Researcher: The target is a mannosyltransferase from Microbacteriaceae.

Target sequence: MRRLVVNEAYAGQRVTGQQRYATEIARALEGKHGVTRATPSAGIASSGARSWLWVQTTLPWITRQDVLLSLTSRAPLVHRRHIVVVHDLFVLTNPEWYSREYVVTHVPLLRANLRDARVIVTVSEPVAEQVRALGLSSAPVVVAPNAPSPVFGEPRGAEERARVLERFGVTDGGYLLAVGSMDPRKNLKRLTEAYLELPAETRAAAPLVLVGAKSAVFGDVDMAESDDIKLAGYVTDDELAVLYAASRGVVFPSLAEGFGLPLVEAMVAGARLAVSDIDVFHWICGDDATYFSPADTSAITQALARLAAADPLEEEEAARIRRAVTCRFDWRTSAQTVHDAYQSIGTR

Starting minibinder sequence: MIEDLLDSALLEDFFDSVDELMMDHGDDADDPPASERAIFDRFMDFLERQYGRQGDDDDDDDDREFIRELFSRDNAELLFAMFLAMLR

Predicted starting complex, target first:
Amino acid sequence: MRRLVVNEAYAGQRVTGQQRYATEIARALEGKHGVTRATPSAGIASSGARSWLWVQTTLPWITRQDVLLSLTSRAPLVHRRHIVVVHDLFVLTNPEWYSREYVVTHVPLLRANLRDARVIVTVSEPVAEQVRALGLSSAPVVVAPNAPSPVFGEPRGAEERARVLERFGVTDGGYLLAVGSMDPRKNLKRLTEAYLELPAETRAAAPLVLVGAKSAVFGDVDMAESDDIKLAGYVTDDELAVLYAASRGVVFPSLAEGFGLPLVEAMVAGARLAVSDIDVFHWICGDDATYFSPADTSAITQALARLAAADPLEEEEAARIRRAVTCRFDWRTSAQTVHDAYQSIGTR
Amino acid sequence: MIEDLLDSALLEDFFDSVDELMMDHGDDADDPPASERAIFDRFMDFLERQYGRQGDDDDDDDDREFIRELFSRDNAELLFAMFLAMLR
């Protein structure tokens, strides 16, 4: 049986979802039959151009007799036994979100990867449906999702909870929470506009905490400032777990997502949720969230008002959701799905 | 773990020549295609030196066919466009 070689050339990619997925799946694959890894040397990995050249030339050559697994978009153009992971199709479906140079180079790469793959892995069923609808490939499409860190389900003592809330200047159950970068797809500008349409008494009783929002990172973003909107800055996973669990509610107003790992983590932490009315969020949350049109500022304001007025989830309900989510989304299960796909190539 | 088999001397000679070509045209905004053509020629020369003798043995017909596919004209041009994006 041919080896499964994990493509470890994801150094220098965006820090967020794809690199986390790659690290966790690669770790969960360790020790499984036939699995090994291909990693560029430190001298090559330290340079974007050298790393890219290694991916496009050396990697396909040294693995030409193997099955290659690419866990991120840093994948070779040419490989004859390639398993590719697709996190989203945004460069194809929304090219207007990218520079022309990026589209011209990355659309052909993605199309070639989809056309030539032996198996396509997606991180959600809605992305799998999008891949199938393209009609570019006869390869099987399998779903191997992200999974939440167990940190978000860990019980927290009252002292730690109080210390975290004091650091961020909020009270237990007395704030609304949003997590996301200033990427326009996360829709945080519209969220803040919608929040400021709430009555002043509601805002004072439920300040909005924004984790990960840094206006300077994405240029000039005109976010309304108010004593009622708190920019939290850097937050550890342990702190975020507390912030989810102690919140009045968490809002995810994204315009589009491939998966939405922070949403799953909020569910594990027991947060009450209001989320965008998009296919991926329906696939994740089902009946366990309320939904709003992310393009409608008034709808977001109404969703925020309902969150601010709602009682916390009962412990039994939060525990049910946590169990369901952690059973459904598990790194070992996703890694096993990928490994099963590899073994199916060997039978042909 | 699969080790990197890239010839480090060839790799460094290639990047040294690209750096020289980029320096020679750093002030000239009017003729970037000529600089790009020179870099493309060095890119193709590197690929030939690194991989050009692979598959010469009769037992390696699959290797020769793979090299031809990897460095077909269309693939080489797309790879080069992406390489230039990495150099900026």
């Amino acid at each position: 049986m041919r080896r499964l070689v994990v493509n470890e050339a994801y150094a220098g990619q965006r820090v967020t979802g794809q690199q986390r997925y790659a690290t966790e799946i690669a770790r969960a694959l360790e020790g499984k039959h036939g699995v090994t890894r291909a990693t560029p040397s430190a001298g090559i990995a330290s340079s974007g151009a050298r790393s890219w050249l290694w991916v496009q030339t050396t990697l396909p050559w040294i693995t030409r007799q193997d099955v290659l697994l690419s866990l991120t978009s840093r994948a070779p153009l040419v490989h004859r036994r390639h398993i590719v992971v697709v996190h989203d199709l945004f460069v194809l479906t929304n090219p207007e979100w990218y520079s022309r140079e990026y589209v011209v180079t990355h659309v052909p790469l993605l199309r070639a990867n989809l056309r030539d793959a032996r198996v396509i892995v997606t991180v959600s069923e809605p992305v799998a449906e999008q891949v199938r609808a393209l009609g570019l490939s006869s390869a099987p499409v399998v779903v191997a999702p992200n999974a939440p860190s167990p940190v978000f389900g860990e019980p927290r003592g009252a002292e730690e909870r109080a210390r975290v809330l004091e650091r961020f200047g909020v009270t237990d159950g007395g704030y609304l929470l949003a997590v996301g970068s200033m990427d326009p797809r996360k829709n945080l500008k519209r969220l803040t506009e919608a929040y400021l349409e709430l009555p002043a008494e509601t805002r004072a009783a439920a300040p909005l905490v924004l984790v990960g929002a840094k206006s300077a990172v994405f240029g000039d973003v005109d976010m309304a400032e108010s004593d009622d909107i708190k920019l939290a800055g850097y937050v550890t996973d342990d702190e975020l777990a507390v912030l989810y669990a102690a919140s009045r509610g968490v809002v995810f107003p994204s315009l589009a997502e491939g998966f939405g790992l922070p949403l799953v983590e909020a569910m594990v932490a027991g947060a009450r949720l209001a989320v965008s009315d998009i296919d991926v969020f329906h696939w994740i949350c089902g009946d366990d969230a309320t939904y709003f049109s992310p393009a409608d500022t008034s709808a977001i304001t109404q969703a925020l008002a309902r969150l601010a007025a709602a009682d916390p989830l009962e412990e039994e309900e939060a525990a049910r959701i946590r169990r369901a989510v952690t059973c459904r989304f598990d790194w070992r299960t996703s890694a096993q799905t990928v490994h099963d796909a590899y073994q199916s190539i060997g039978t042909r | 773990m699969i080790e990197d088999l890239l010839d480090s001397a060839l790799l460094e000679d290639f990047f040294d020549s690209v750096d020289e070509l980029m320096m020679d045209h750093g002030d000239d905004a009017d003729d970037p295609p000529a600089s790009e053509r020179a870099i493309f020629d060095r890119f193709m020369d590197f690929l030939e030196r690194q991989y050009g003798r692979q598959g010469d043995d009769d037992d390696d017909d699959d290797d020769r066919e793979f090299i031809r596919e990897l460095f077909s004209r269309d693939n080489a041009e797309l790879l080069f466009a992406m390489f230039l994006a990495m150099l900026r």

Modeller: Every structure and binding outcome here is computed, not measured.

Researcher: Assuming a binder with Asp7→Gly, Glu20→Arg, Phe66→His and Phe83→Leu were built, would it beat the starting design?

Modeller: Most likely, by the predictions, and it becomes the incumbent. His66 gives up phenylalanine's contact with target Trp61, but its polar ring hydrogen-bonds to the target's Pro60 backbone and reaches His79. Leu83 still meets target Trp52, Gly7 grazes target Thr58, and position 20 stays unengaged. No single mutation can take the credit.

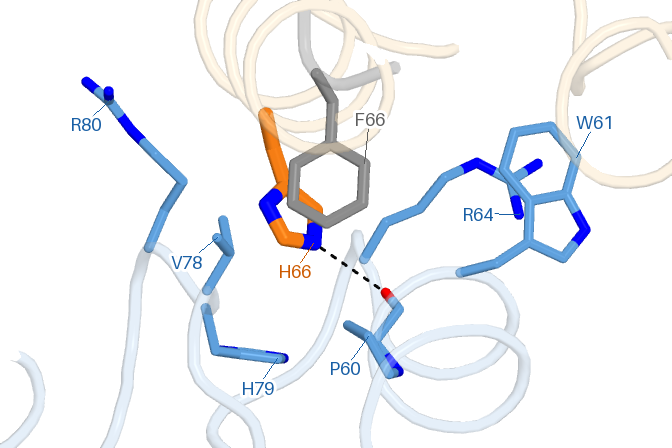
Phe66→His near target Pro60, Trp61 and His79, with the old side chain gray, the new one orange and target residues blue. Throughout, dashed lines are the polar contacts of just the one model drawn; only those that persist from model to model count as bonds in the text.

Researcher: Could Met1→Ile, Ser8→Thr, Asp62→Ser and Ala85→Leu give a tighter hold?

Modeller: No, the predicted hold stays similar, so the incumbent remains. Thr8, with its extra methyl group, rests against target Ile44, while Ile1 loses target Thr39. Position 62 trades a salt bridge with target Arg81 for a hydrogen bond to neighbouring Arg80, and Leu85 stays peripheral. The gains and losses may cancel.

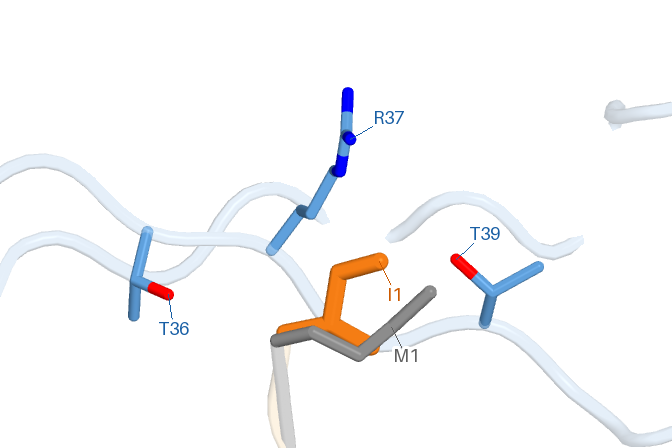
Met1→Ile beside target Thr36, Arg37 and Thr39.

Researcher: If Leu10→Met, Gly55→Leu, Met82→Gln and Met86→Ala were made, would binding suffer?

Modeller: Yes, predicted binding suffers badly, and the set is dropped. Both original methionines lie against target Trp52. Gln82 keeps that contact and adds hydrogen bonds, but the short Ala86 no longer reaches the ring. Uncovering this aromatic surface may be costly, although Met10 and Leu55, neither touching the target, could affect the fold.

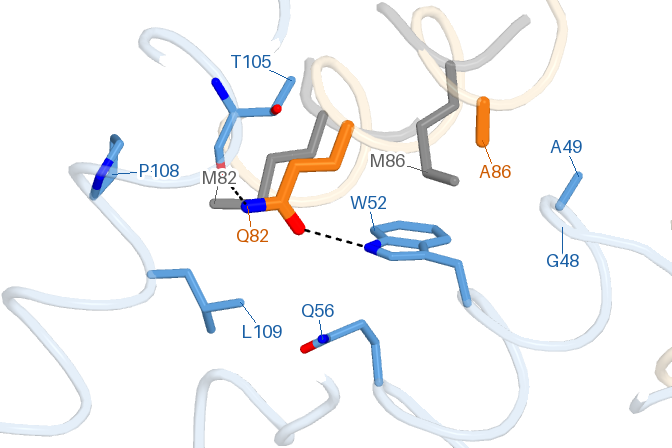
Met82→Gln and Met86→Ala around target Ala49, Trp52 and Thr105.

Researcher: Summarise the binding consequence of Asp4→Gln, Ser8→Glu, Tyr51→Phe and Asp62→Glu.

Modeller: Enhanced binding is predicted, and all four join the incumbent. Where serine only brushes the surface, the longer Glu8 hydrogen-bonds to target Ser41 and Trp54 and lies along Ile44. Gln4 bonds to the target's Thr39 backbone. Phe51 keeps tyrosine's packing, while Glu62 loses the salt bridge to target Arg81. The first helix's new polar bonds plausibly outweigh that loss and the release of binder Met1.

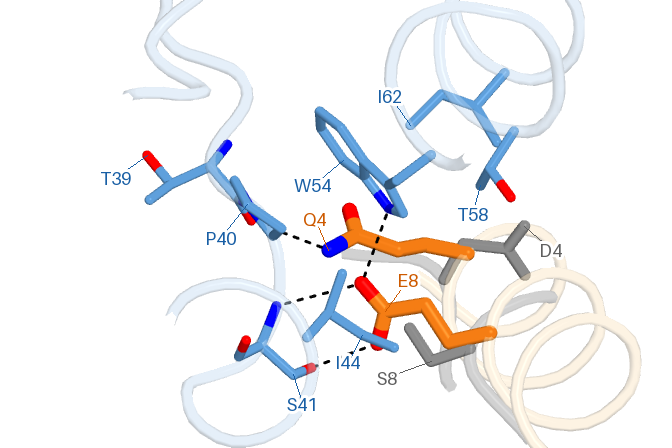
Asp4→Gln and Ser8→Glu with target Thr39, Ser41, Ile44 and Trp54.

Researcher: Would a variant with Glu8→Leu, Asp58→Ala, Ile67→Val and Ala85→Thr beat the incumbent?

Modeller: Probably not; it is predicted to fall short. Leu8 still touches target Ile44, but its hydrocarbon side chain cannot bond to target Ser41 or Trp54, a likely cause. The smaller Val67 loses target Arg64, and binder Gln4 and Glu12 lose their polar links. Thr85 settles against target Glu101, while position 58 remains free.

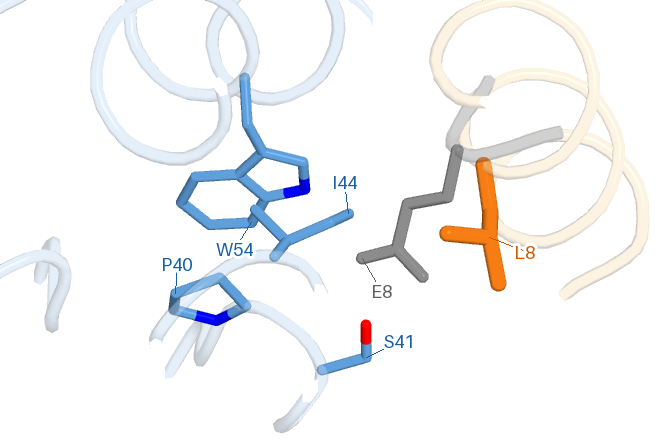
Glu8→Leu beside target Ser41, Ile44 and Trp54.

Researcher: Could Glu3→Gly, Leu5→Tyr, Gly7→Lys and Glu8→Leu tighten the hold?

Modeller: No, the modelled hold is much looser. Here Leu8 has no lasting contact, and Gly3 forfeits the salt bridge to target Arg64. Lys7 reaches target Trp61, but Tyr5 finds no partner. Removing two polar anchors probably loosens the first helix, and flexible glycine may compound that.

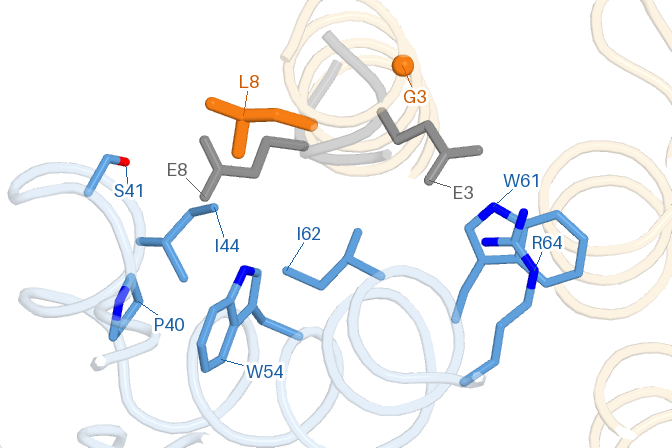
Glu8→Leu and Glu3→Gly with target Ser41, Trp54 and Arg64.

Researcher: Would binding suffer with Phe46→Tyr, Gln50→Phe, Asp58→Glu and Leu78→Ile?

Modeller: No, it is expected to hold steady, so the incumbent stays. Tyr46's hydroxyl adds a hydrogen bond to target Thr57, and Phe50 covers target Thr57, Thr58 and Trp61, which glutamine only skims. Ile78 loses target Thr105, and Glu58 makes no contact. The added contacts bring no net gain.

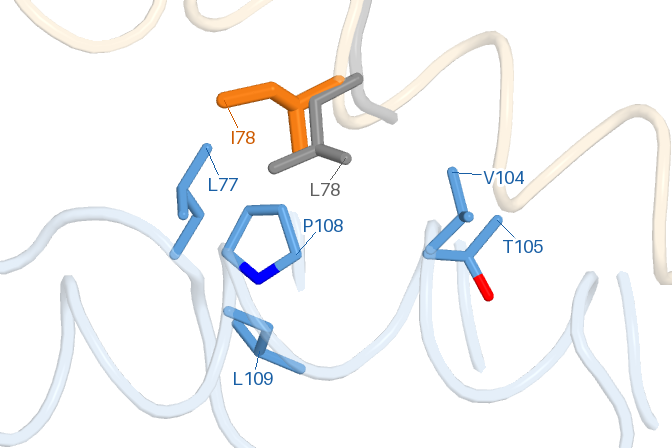
Leu78→Ile among target Leu77, Thr105 and Pro108.

Researcher: What is the binding consequence of Glu8→Val, Gln50→Thr, Ile67→Tyr and Leu79→Tyr?

Modeller: Sharply reduced binding is predicted. Short, nonpolar Val8 loses the bonds to target Ser41 and Trp54, again suggesting that glutamate matters. Tyr79 meets the same target residues as leucine, Trp52, Gln56 and Leu77, so any cost of its bulk is unclear. Tyr67 swaps target Arg64 for Pro60, and Thr50 stays marginal.

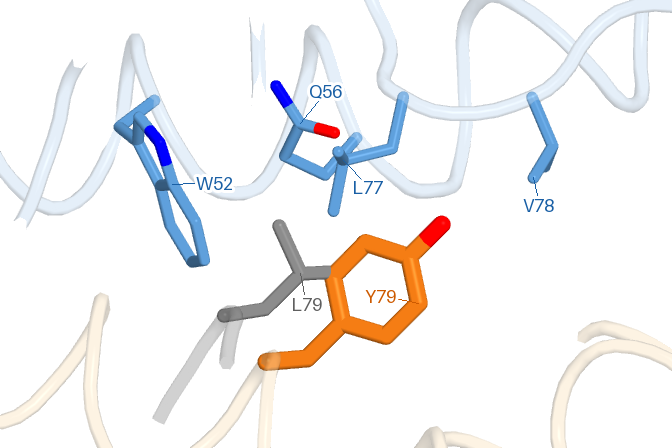
Leu79→Tyr against target Trp52, Gln56 and Leu77.

Researcher: If built, would a binder with Gln50→Phe, Phe71→Met, Met82→Gln and Arg88→Gln outdo the incumbent?

Modeller: Probably not; they are predicted to be even. Gln82 loses packing against target Thr105 and Leu109, but keeps Trp52 and hydrogen-bonds to His106. Met71 preserves contact with target Val78, Phe50 adds packing, and Gln88 sits free. Gln82 thus seems tolerable, which shifts suspicion in the third trial toward its companions, especially Ala86.

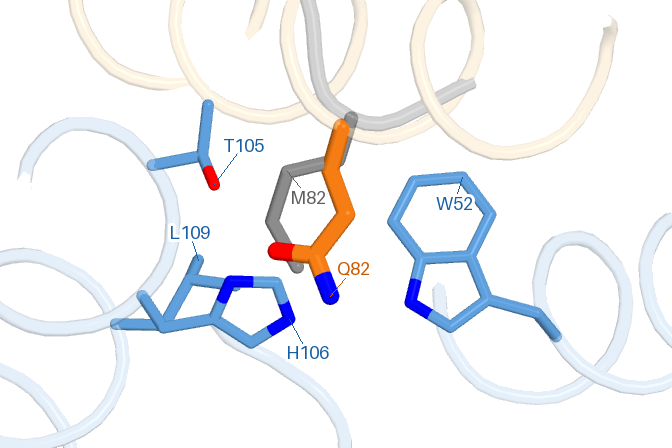
Met82→Gln with target Trp52, His106 and Leu109.

Researcher: Could Glu12→Ala, Phe46→Tyr, Gln50→Phe and Met82→Gln give a firmer grip?

Modeller: No, the computed grip is similar, and nothing is carried forward. Ala12 gives up the salt bridge to target Arg50 and contact with target Ile44, while Gln82 retains only target Trp52 and Thr105. Tyr46 and Phe50 add contacts around target Thr57 and, with new salt bridges elsewhere, may compensate.

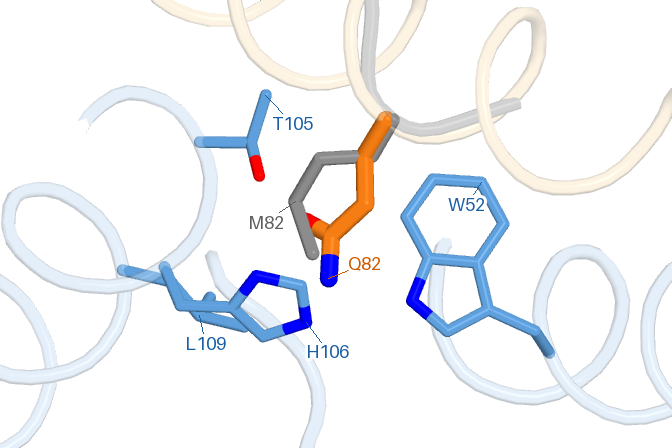
Met82→Gln near target Trp52, Thr105 and His106.

Researcher: If Leu11→Val, Met23→Gln, Gln50→Phe and His66→Tyr were made, would binding suffer?

Modeller: No, predicted binding holds steady, leaving the incumbent in place. The shorter Val11 exchanges target Trp54 for Ile44. Tyr66 reaches further than histidine, bonding to the target's Pro60 backbone and touching its Trp61 and Arg64. Phe50 gains target Thr57 and Trp61 as binder Phe51 loses them, so packing may merely be redistributed. Gln23 has no partner.

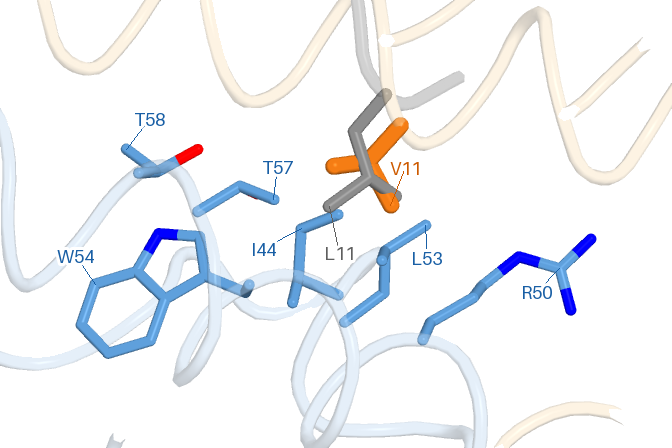
Leu11→Val among target Ile44, Arg50, Leu53 and Trp54.

Researcher: Summarise the effect of Glu3→Gln, Asp63→Glu, Leu70→Ile and Ala81→Lys.

Modeller: Unaltered binding is predicted, so none is kept. Gln3 replaces the salt bridge to target Arg64 with a hydrogen bond to target Trp61. Glu63 loses target Arg80 but still pairs with Arg81, Ile70 retains target Val78, and Lys81 hardly engages. These mostly conservative swaps seem to preserve enough of the chemistry.

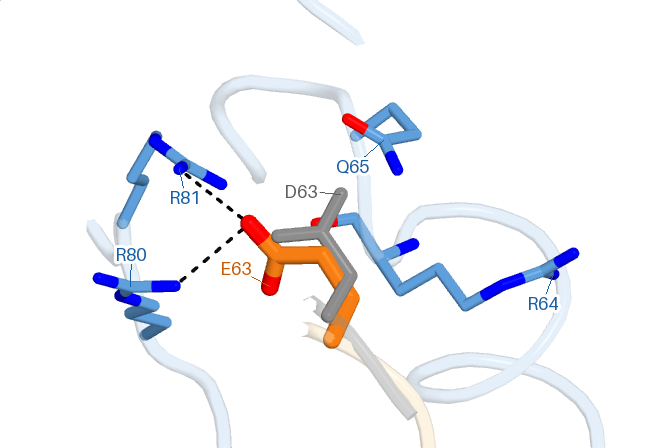
Asp63→Glu near target Arg64, Arg80 and Arg81.

Researcher: Would a variant with Gln4→Tyr, Asp63→Gln, Arg64→Trp and Met86→Leu beat the incumbent?

Modeller: Probably not; its modelled binding falls short. Neutral Gln63 loses the salt bridges to target Arg80 and Arg81, a plausible cause, and the binder's Trp64 lacks the contact its arginine makes with target Trp61. Tyr4 adds contacts with target Ser41 and Trp54, and Leu86 keeps methionine's partners, but their separate effects are unknown.

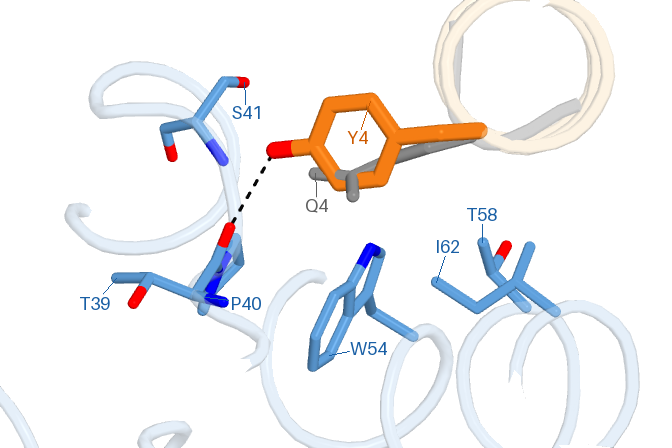
Gln4→Tyr beside target Thr39, Ser41, Trp54 and Ile62.

Researcher: Could Leu5→Glu, Leu11→Ile, Gln50→Phe and Asp60→Ser strengthen the hold?

Modeller: No, a similar hold is expected, and the incumbent stands. Ile11 keeps leucine's contacts with target Arg50, Leu53 and Trp54 and adds Ile44, suggesting that either branched hydrocarbon fits. Phe50 again adds packing without evident benefit, while Glu5 and Ser60 stay clear of the target.

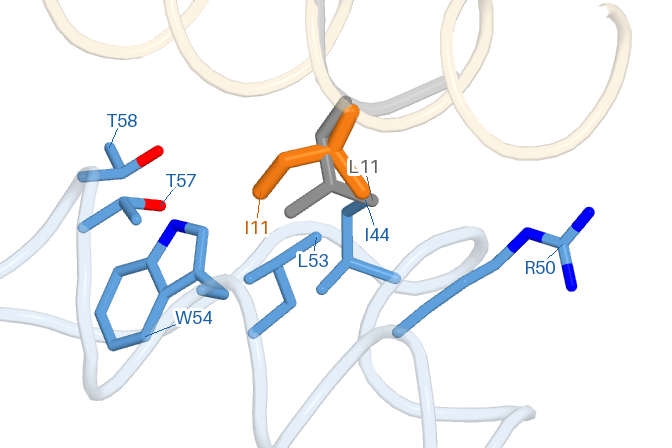
Leu11→Ile with target Ile44, Arg50, Leu53 and Trp54.

Researcher: Would Glu3→Met, Phe43→Met, His66→Asn and Phe71→Tyr make binding suffer?

Modeller: Yes, predicted binding suffers. Uncharged Met3 leans on target Trp61 instead of pairing with target Arg64. Tyr71 loses target Val78, perhaps because its hydroxyl suits that nonpolar spot poorly. Met43 loses a faint contact with target Leu53, while Asn66 keeps target Arg80. Any of these losses could contribute.

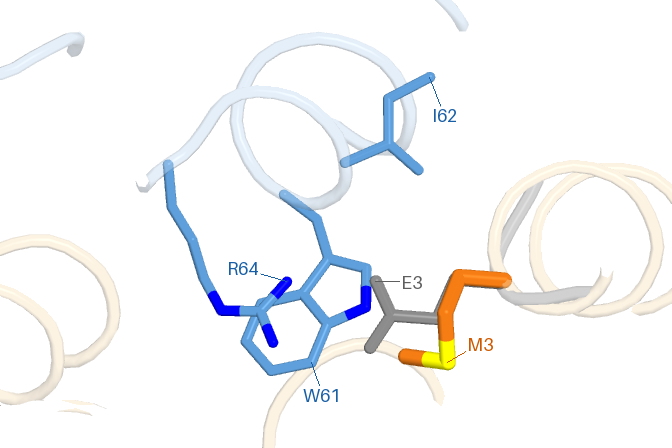
Glu3→Met near target Trp61, Ile62 and Arg64.

Researcher: Which design is best overall?

Modeller: The predictions favor the fourth trial's design, carrying Asp4→Gln, Asp7→Gly, Ser8→Glu, Glu20→Arg, Tyr51→Phe, Asp62→Glu, Phe66→His and Phe83→Leu.

Final sequence: MIEQLLGEALLEDFFDSVDRLMMDHGDDADDPPASERAIFDRFMDFLERQFGRQGDDDDDDEDREHIRELFSRDNAELLFAMLLAMLR

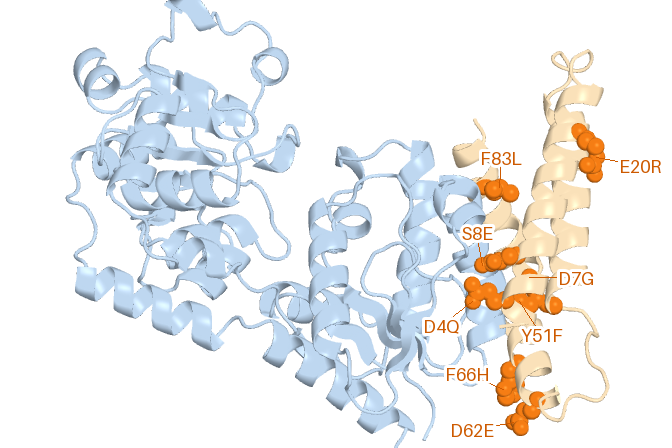
The final complex, with the target pale blue, the binder pale orange and side chains that differ from the start as orange spheres.

Researcher: What does this target want from a binder?

Modeller: The predictions favor a hydrophobic face with polar anchors. Binder Leu11, Phe14, Phe15 and Phe46 surround target Leu53; binder Phe51 and Ile67 cover target Trp61; binder Leu70 and Phe71 meet target Val78; and binder Leu79, Met82 and Met86 flank target Trp52.

The favored anchors are Glu8 for target Ser41 and Trp54, Gln4 for the target's Thr39 backbone, a polar residue at position 3, and an acid at position 63 facing target Arg80 and Arg81. The predictions disfavor sets that make position 8 nonpolar, neutralise position 63 or shrink position 86 to alanine, and show no reward for phenylalanine at position 50. Because the mutations come in groups, each preference remains an inference.